# Designing a minibinder against CheW

The target is the purine-binding chemotaxis protein CheW from Deferribacter.

Target sequence: MIKELLNKKLKREVIVVKKDEKSFIQFKVGGISLLLDMSNVFVVLEYKQIVELPGAPSHILGIIYYQGEVIPIVDLKGIFNEATTFRTENTRFVIIKYNNELIGIFADEVLGIKNINKALLKQTDEDFFSATVKLSDEINKVIDIEKFYNKLKVS

Starting binder sequence: QKKKFRKKLIKWAKKWAKKAAKKLKDNGNPDNPRVYKRIFRIILRFFGVDFPEEEEEEEEEEQ

Structure prediction before any mutation:
Amino acid sequence: MIKELLNKKLKREVIVVKKDEKSFIQFKVGGISLLLDMSNVFVVLEYKQIVELPGAPSHILGIIYYQGEVIPIVDLKGIFNEATTFRTENTRFVIIKYNNELIGIFADEVLGIKNINKALLKQTDEDFFSATVKLSDEINKVIDIEKFYNKLKVS
Amino acid sequence: QKKKFRKKLIKWAKKWAKKAAKKLKDNGNPDNPRVYKRIFRIILRFFGVDFPEEEEEEEEEEQ
């Protein structure tokens, strides 16, 4: 499975998931540390040339083609009204799937898979997040997949 | 909201879906109707226009 391949590629970060823990992919966009439930991760890709869509909202960078799928790539910095996103060797596309719909998140860096005790998640109603958690003195924001997909449909 | 505005938006989306599909083909990706239709749906979704799921071909209407 693609998730198993992703886990092997990020290997040795997590080999055992304890009771009352959830597994997240941790990644960065514009200095913001984000967490997304691994159950929604379809695949993580290295940079591929994006085909731009003229007139798209600022958070839509364009599309890519991957194994028969056309996948829109979004930049959360565009939602945050921040500066242009630059590709680096650390750039990854975090491809997520919700209701049979694929969307790629342009990540400046993928940090790995984190298993987090659910009791450490502090609920929030901020933007498209469900919770926050402090990891190594840095606040991480958990994406609510449903809120996120709904946010992307509003221009 | 008006039917006329929605038709104009659909025409615009078809135009740019064709251009994007051509760019994907130029980059060595498959050129087939499924790619075009997928791009078209993506464009409409992000401009707040839902496309009927049961309809794979676009209807064209005059202004």

Every structure and binding outcome here comes from computation, and none has been measured.

## Step 1. R45→F

The starting binder is the first template. Its R45, in helix 2, forms a salt bridge with target E101 but also lies against the like-charged target K153.

The model says R45→F strengthens the interface, and the variant becomes the template. F45 rests against target I103, Y149 and K153, while binder F46 gains a backbone hydrogen bond to target V154. Removing charge repulsion and covering a nonpolar patch probably outweigh the lost salt bridge.

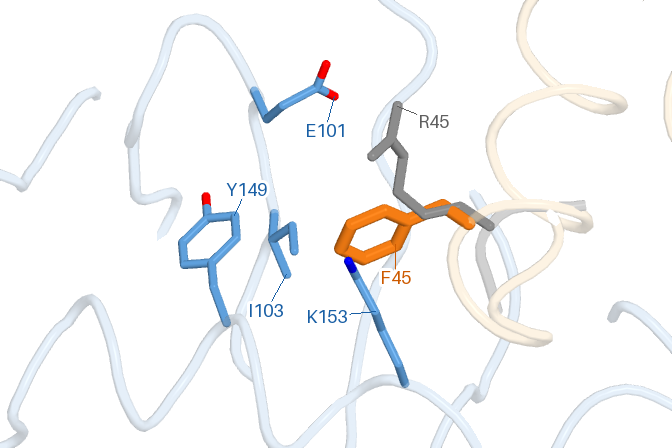
R45→F beside target E101, I103, Y149 and K153, with the old side chain gray, the new one orange and target residues blue. These views use one predicted model apiece and draw its polar contacts as dashes; some don't hold up in repeat predictions, and the text doesn't count them.

## Step 2. L24→F, P30→L and F46→Q

Binder L24, in helix 1, touches target V51 and I63, and P30, in the loop between the helices, touches target Y65. F46, in helix 2, sits among target I60, P72, V74 and L152.

The predicted binding outlook is strongly negative, and the template stays. No reliable pose emerges. Placing polar glutamine in a hydrophobic site may be costly, but the mutations cannot be judged separately.

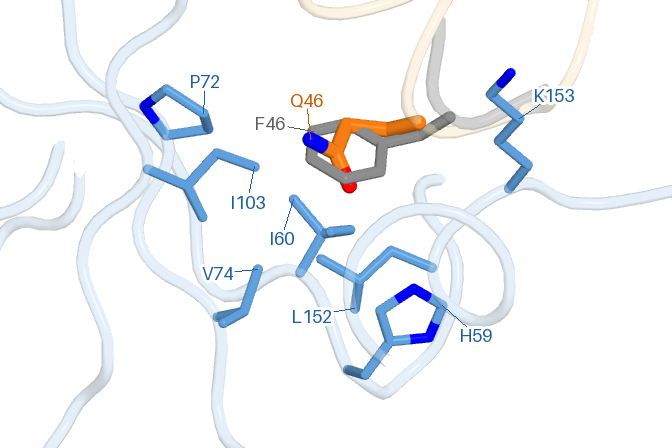
F46→Q among target I60, P72, V74 and L152.

## Step 3. F45→M, F46→M and F47→W

These binder positions are consecutive in helix 2. F45 meets target I103, Y149 and K153, F46 occupies the site around target I60, and F47 touches target A56 and P57.

For this variant, predicted binding is worse, so it is set aside. The model cannot place it confidently. All the replacements are hydrophobic, which suggests that shape also matters here.

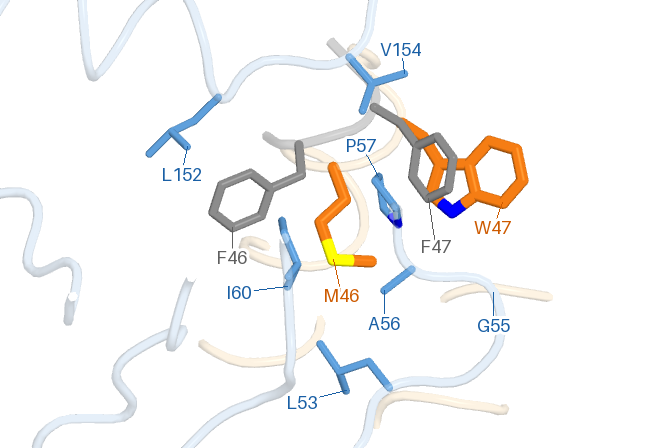
F46→M and F47→W near target A56, P57, I60 and L152.

## Step 4. K19→E, R38→Q and F46→L

Binder K19, in helix 1, has no steady target contact. R38, in helix 2, pairs with target E69 and touches target V70. F46 still occupies its hydrophobic site.

This variant is predicted to bind far more strongly than the template and replaces it, carrying all three mutations forward. E19 reaches target P54, and Q38 hydrogen bonds to the backbone of target G68 and V70. L46 keeps the contact with target I60 and the backbone bond to V154. Binder R34 takes over the salt bridge to target E69 and also bonds to the G68 backbone. This polar network may explain the gain, although no single mutation can be credited.

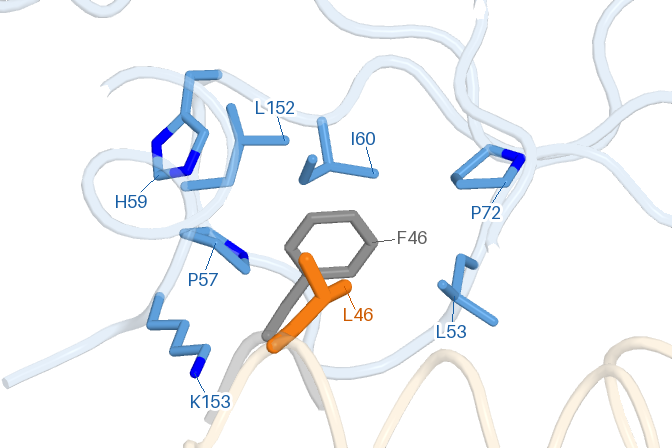
F46→L near target P57, I60, P72 and L152.

## Step 5. P30→V

Binder P30 lies in the connecting loop, against target Y65.

Versus the template, P30→V is predicted to bind far worse and is dropped. Valine still touches Y65, but binder R34 loses its bond to target G68, and binder I43 loses contact with target L53. Proline restricts backbone rotation, so it may hold the loop in a shape that positions helix 2.

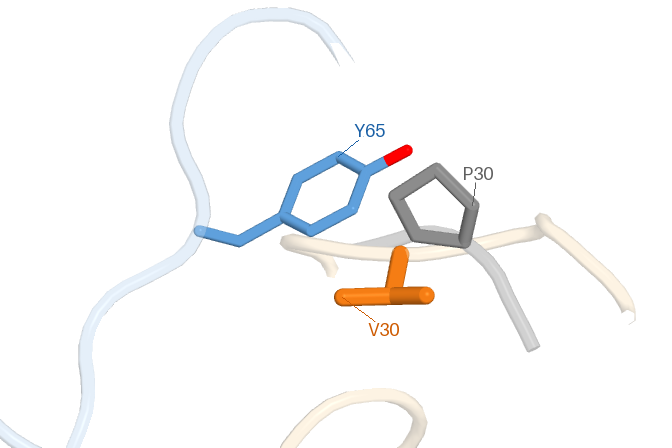
P30→V beside target Y65.

## Step 6. I42→K, F45→Y and F47→V

In binder helix 2, I42 covers target V70 and P72, F45 meets target Y149, L152 and K153, and F47 now touches target V154.

The model says these mutations greatly weaken the interface, and none is kept. No dependable pose is found. Burying a lysine charge against nonpolar residues is a plausible cause, but either accompanying mutation could contribute.

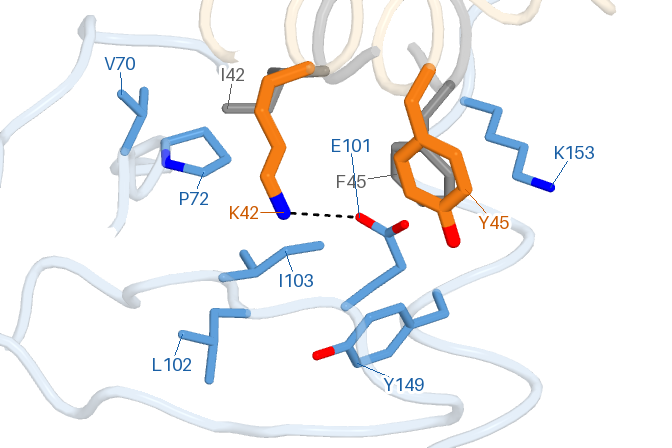
I42→K and F45→Y near target V70, P72, Y149 and K153.

## Step 7. N29→G

Binder N29, in the connecting loop, rests against target Y65.

The predicted outlook for N29→G is negative, leaving the template in place. Glycine makes no steady target contact, and binder L24 trades target I63 for Y65. Removing the side chain probably costs contact area and loosens the loop.

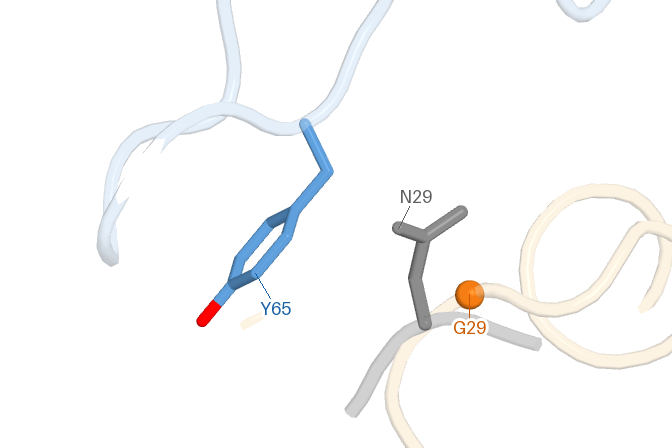
N29→G beside target Y65.

## Step 8. I42→M

Binder I42 presents a branched side chain to target V70 and P72.

For the I42→M variant, predicted binding is far worse, and isoleucine stays. Methionine keeps P72 but touches target I63 instead of V70, while binder I43 loses target L53. The longer, more flexible chain seems to fit poorly despite being hydrophobic.

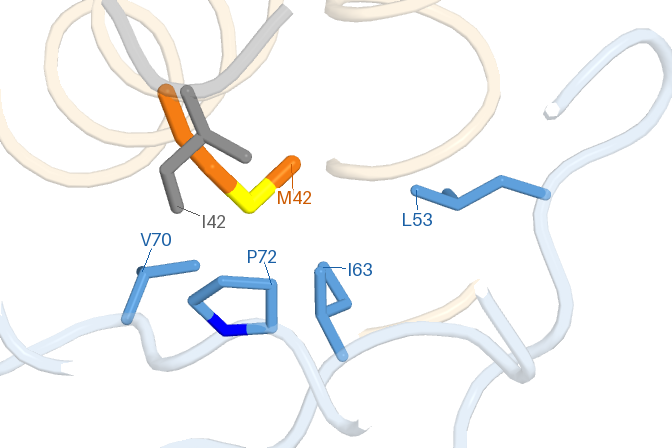
I42→M among target L53, I63, V70 and P72.

## Step 9. A20→Q

Binder A20, in helix 1, only grazes target V51, E52, L53, P54 and I63.

The A20→Q variant is predicted to be a much weaker binder than the template and is discarded. It has no trustworthy pose. Alanine's light contacts may reflect a tight space with no room for glutamine.

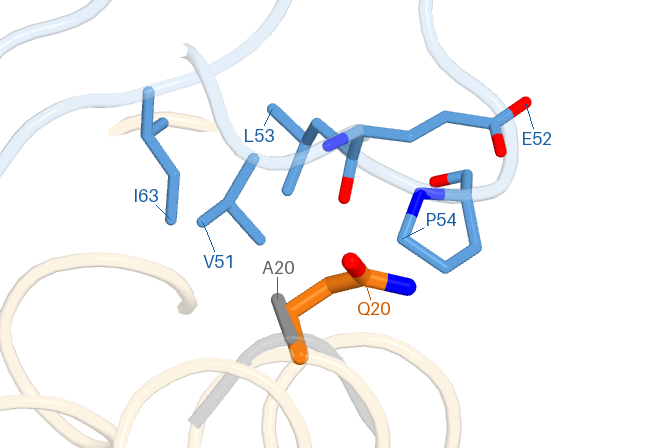
A20→Q laid onto the template's pose, near target V51, L53, P54 and I63.

## Step 10. N29→H

Binder N29 offers a small amide side chain to target Y65.

Versus the template, N29→H is expected to bind worse, so asparagine remains. Histidine still touches Y65, and the contacts do not explain the decline. Since glycine also falls short, asparagine may suit the loop's particular geometry.

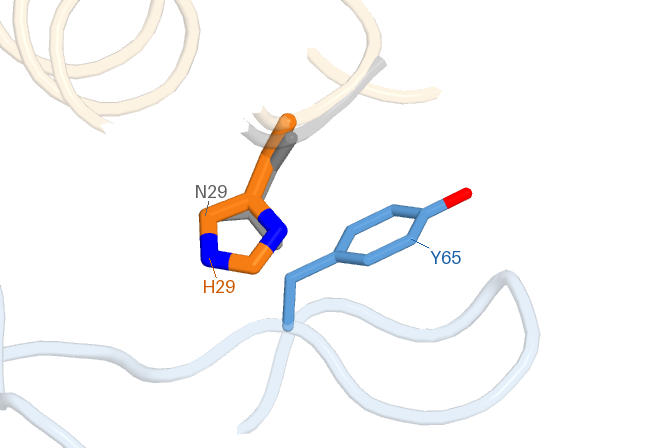
N29→H beside target Y65.

## Step 11. I43→L

Binder I43, in helix 2, contacts target L53.

The model says I43→L strengthens the interface, and this variant becomes the template. Leucine keeps the L53 contact. Binder L46 gains target P57 and L152, although binder F47 loses target V154. Leucine branches farther from the backbone and suits helices better than isoleucine, which may let this end of helix 2 settle more snugly.

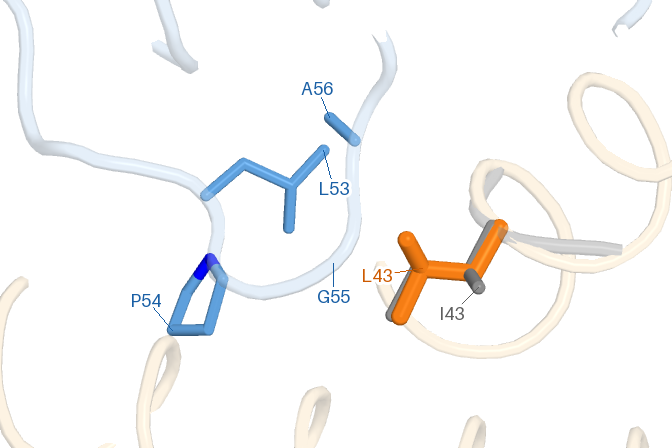
I43→L beside target L53, P54, G55 and A56.

## Step 12. P30→V

This mutation is now made in the template carrying L43, where binder P30 still meets target Y65.

The predicted binding outlook is negative, and proline is retained. Valine keeps Y65, but binder L24 loses target V70 and binder N27 loses target V51. In both templates the losses appear away from the mutation, consistent with proline organizing the neighboring helices.

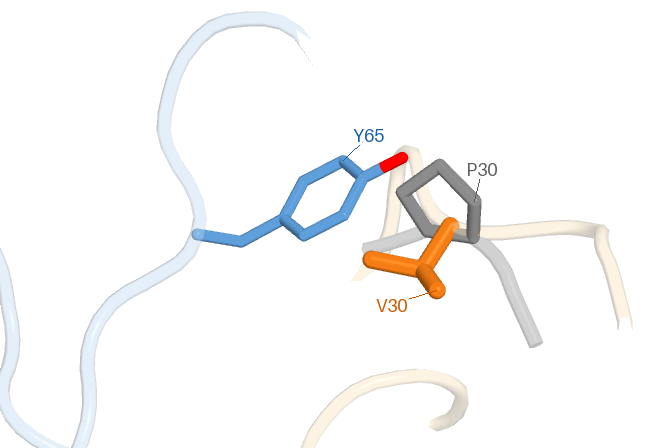
P30→V beside target Y65.

## Step 13. L24→E

Binder L24, in helix 1, nestles against target V51, I63 and V70.

For the L24→E variant, predicted binding is far worse, and the template is unchanged. The model settles on no clear pose. A carboxylate here would probably have to shed water without finding a polar partner among these side chains.

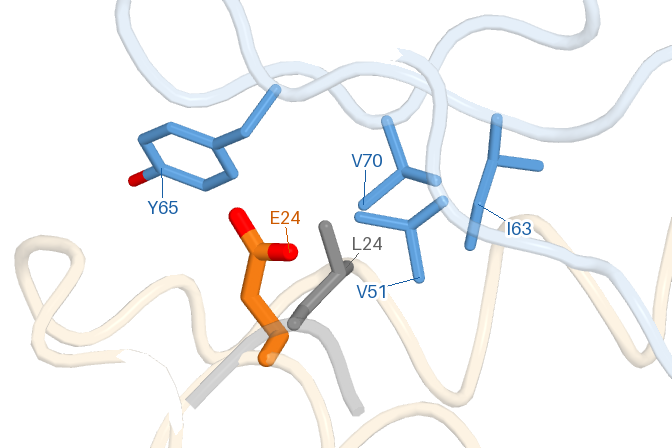
L24→E laid onto the template's pose, near target V51, I63, Y65 and V70.

## Step 14. R34→K

Binder R34, in helix 2, forms a salt bridge with target E69 and a hydrogen bond to the backbone of target G68.

The R34→K variant is about level with the template in predicted binding and is not adopted. Lysine keeps the positive charge but holds no steady target contact. Arginine's bonds may add little because water competes for them, which also cautions against crediting them for the gain in step 4.

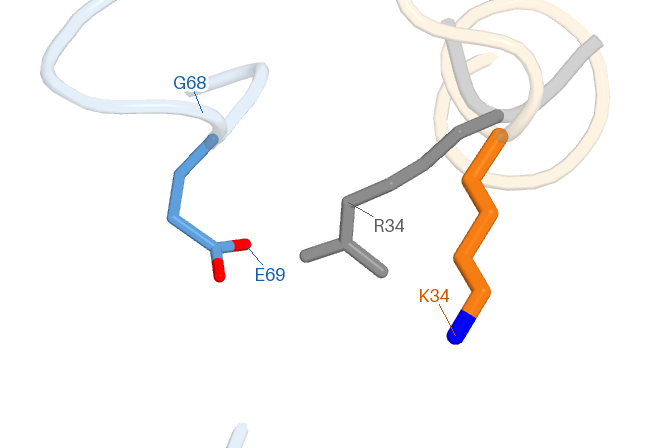
R34→K near target G68 and E69.

## Step 15. F51→L

Binder F51 lies in the loop after helix 2, without steady target contact.

Versus the template, F51→L is predicted to bind about equally well, and the template stands. Leucine also stays clear of the target, while binder K23 loses its contact with target V51. The position probably matters little to the interface.

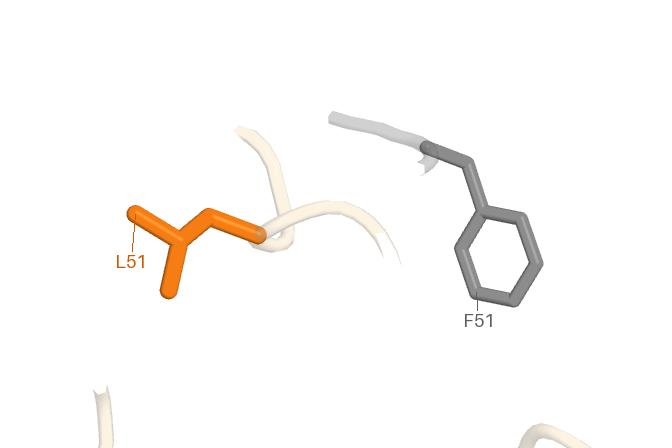
F51→L with the old binder laid onto the new pose and no target residue close enough to draw.

## Step 16. A20→V

Binder A20 lightly brushes target V51 through P54, along with I63.

The model says A20→V greatly weakens the interface, and alanine stays. Valine presses against target L53 and I63, and binder Q38 gains a hydrogen bond to target E69. However, binder K23 loses its salt bridge to target E52, binder L24 loses target V70, and binder N27 loses target V51. Polar glutamine and nonpolar valine both fare badly here, pointing to size: extra bulk probably wedges helix 1 away.

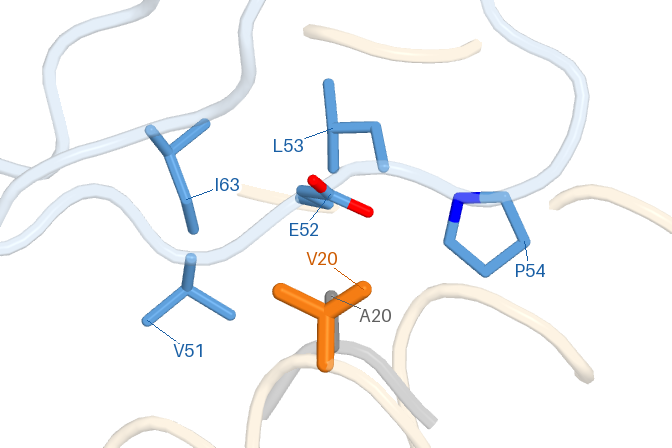
A20→V among target V51, E52, L53, P54 and I63.

## The final design

The best design is the template from step 11, carrying K19→E, R38→Q, I43→L, R45→F and F46→L. It is predicted to bind far better than the starting binder, with a confidently modelled interface.

Final binder sequence: QKKKFRKKLIKWAKKWAKEAAKKLKDNGNPDNPRVYKQIFRILLFLFGVDFPEEEEEEEEEEQ

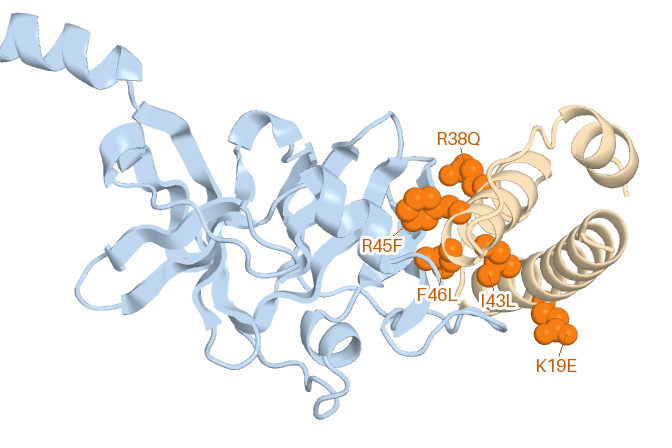
The final complex, with the target pale blue, the binder pale orange and side chains that differ from the start as orange spheres.

## What CheW wants from a binder

The predictions favor closely fitted hydrophobic side chains. Binder L24 and I42 cover the target surface formed by V51, I63, V70 and P72, supported by binder V35 and I39. Leucine is preferred over isoleucine at binder position 43, against target L53, and phenylalanine over arginine at 45, near target Y149 and K153. Binder L46 fits among target P57, I60 and L152, and Q38 supplies hydrogen bonds to the target backbone, although neither mutation is tested alone.

The predictions also favor a small alanine at binder position 20 and the loop pair N29 and P30 beside target Y65. Binder positions 34 and 51 tolerate the conservative mutations tried. The changes to avoid are added bulk at 20, a negative charge at 24, a long, flexible side chain at 42, and mutations likely to reshape the connecting loop.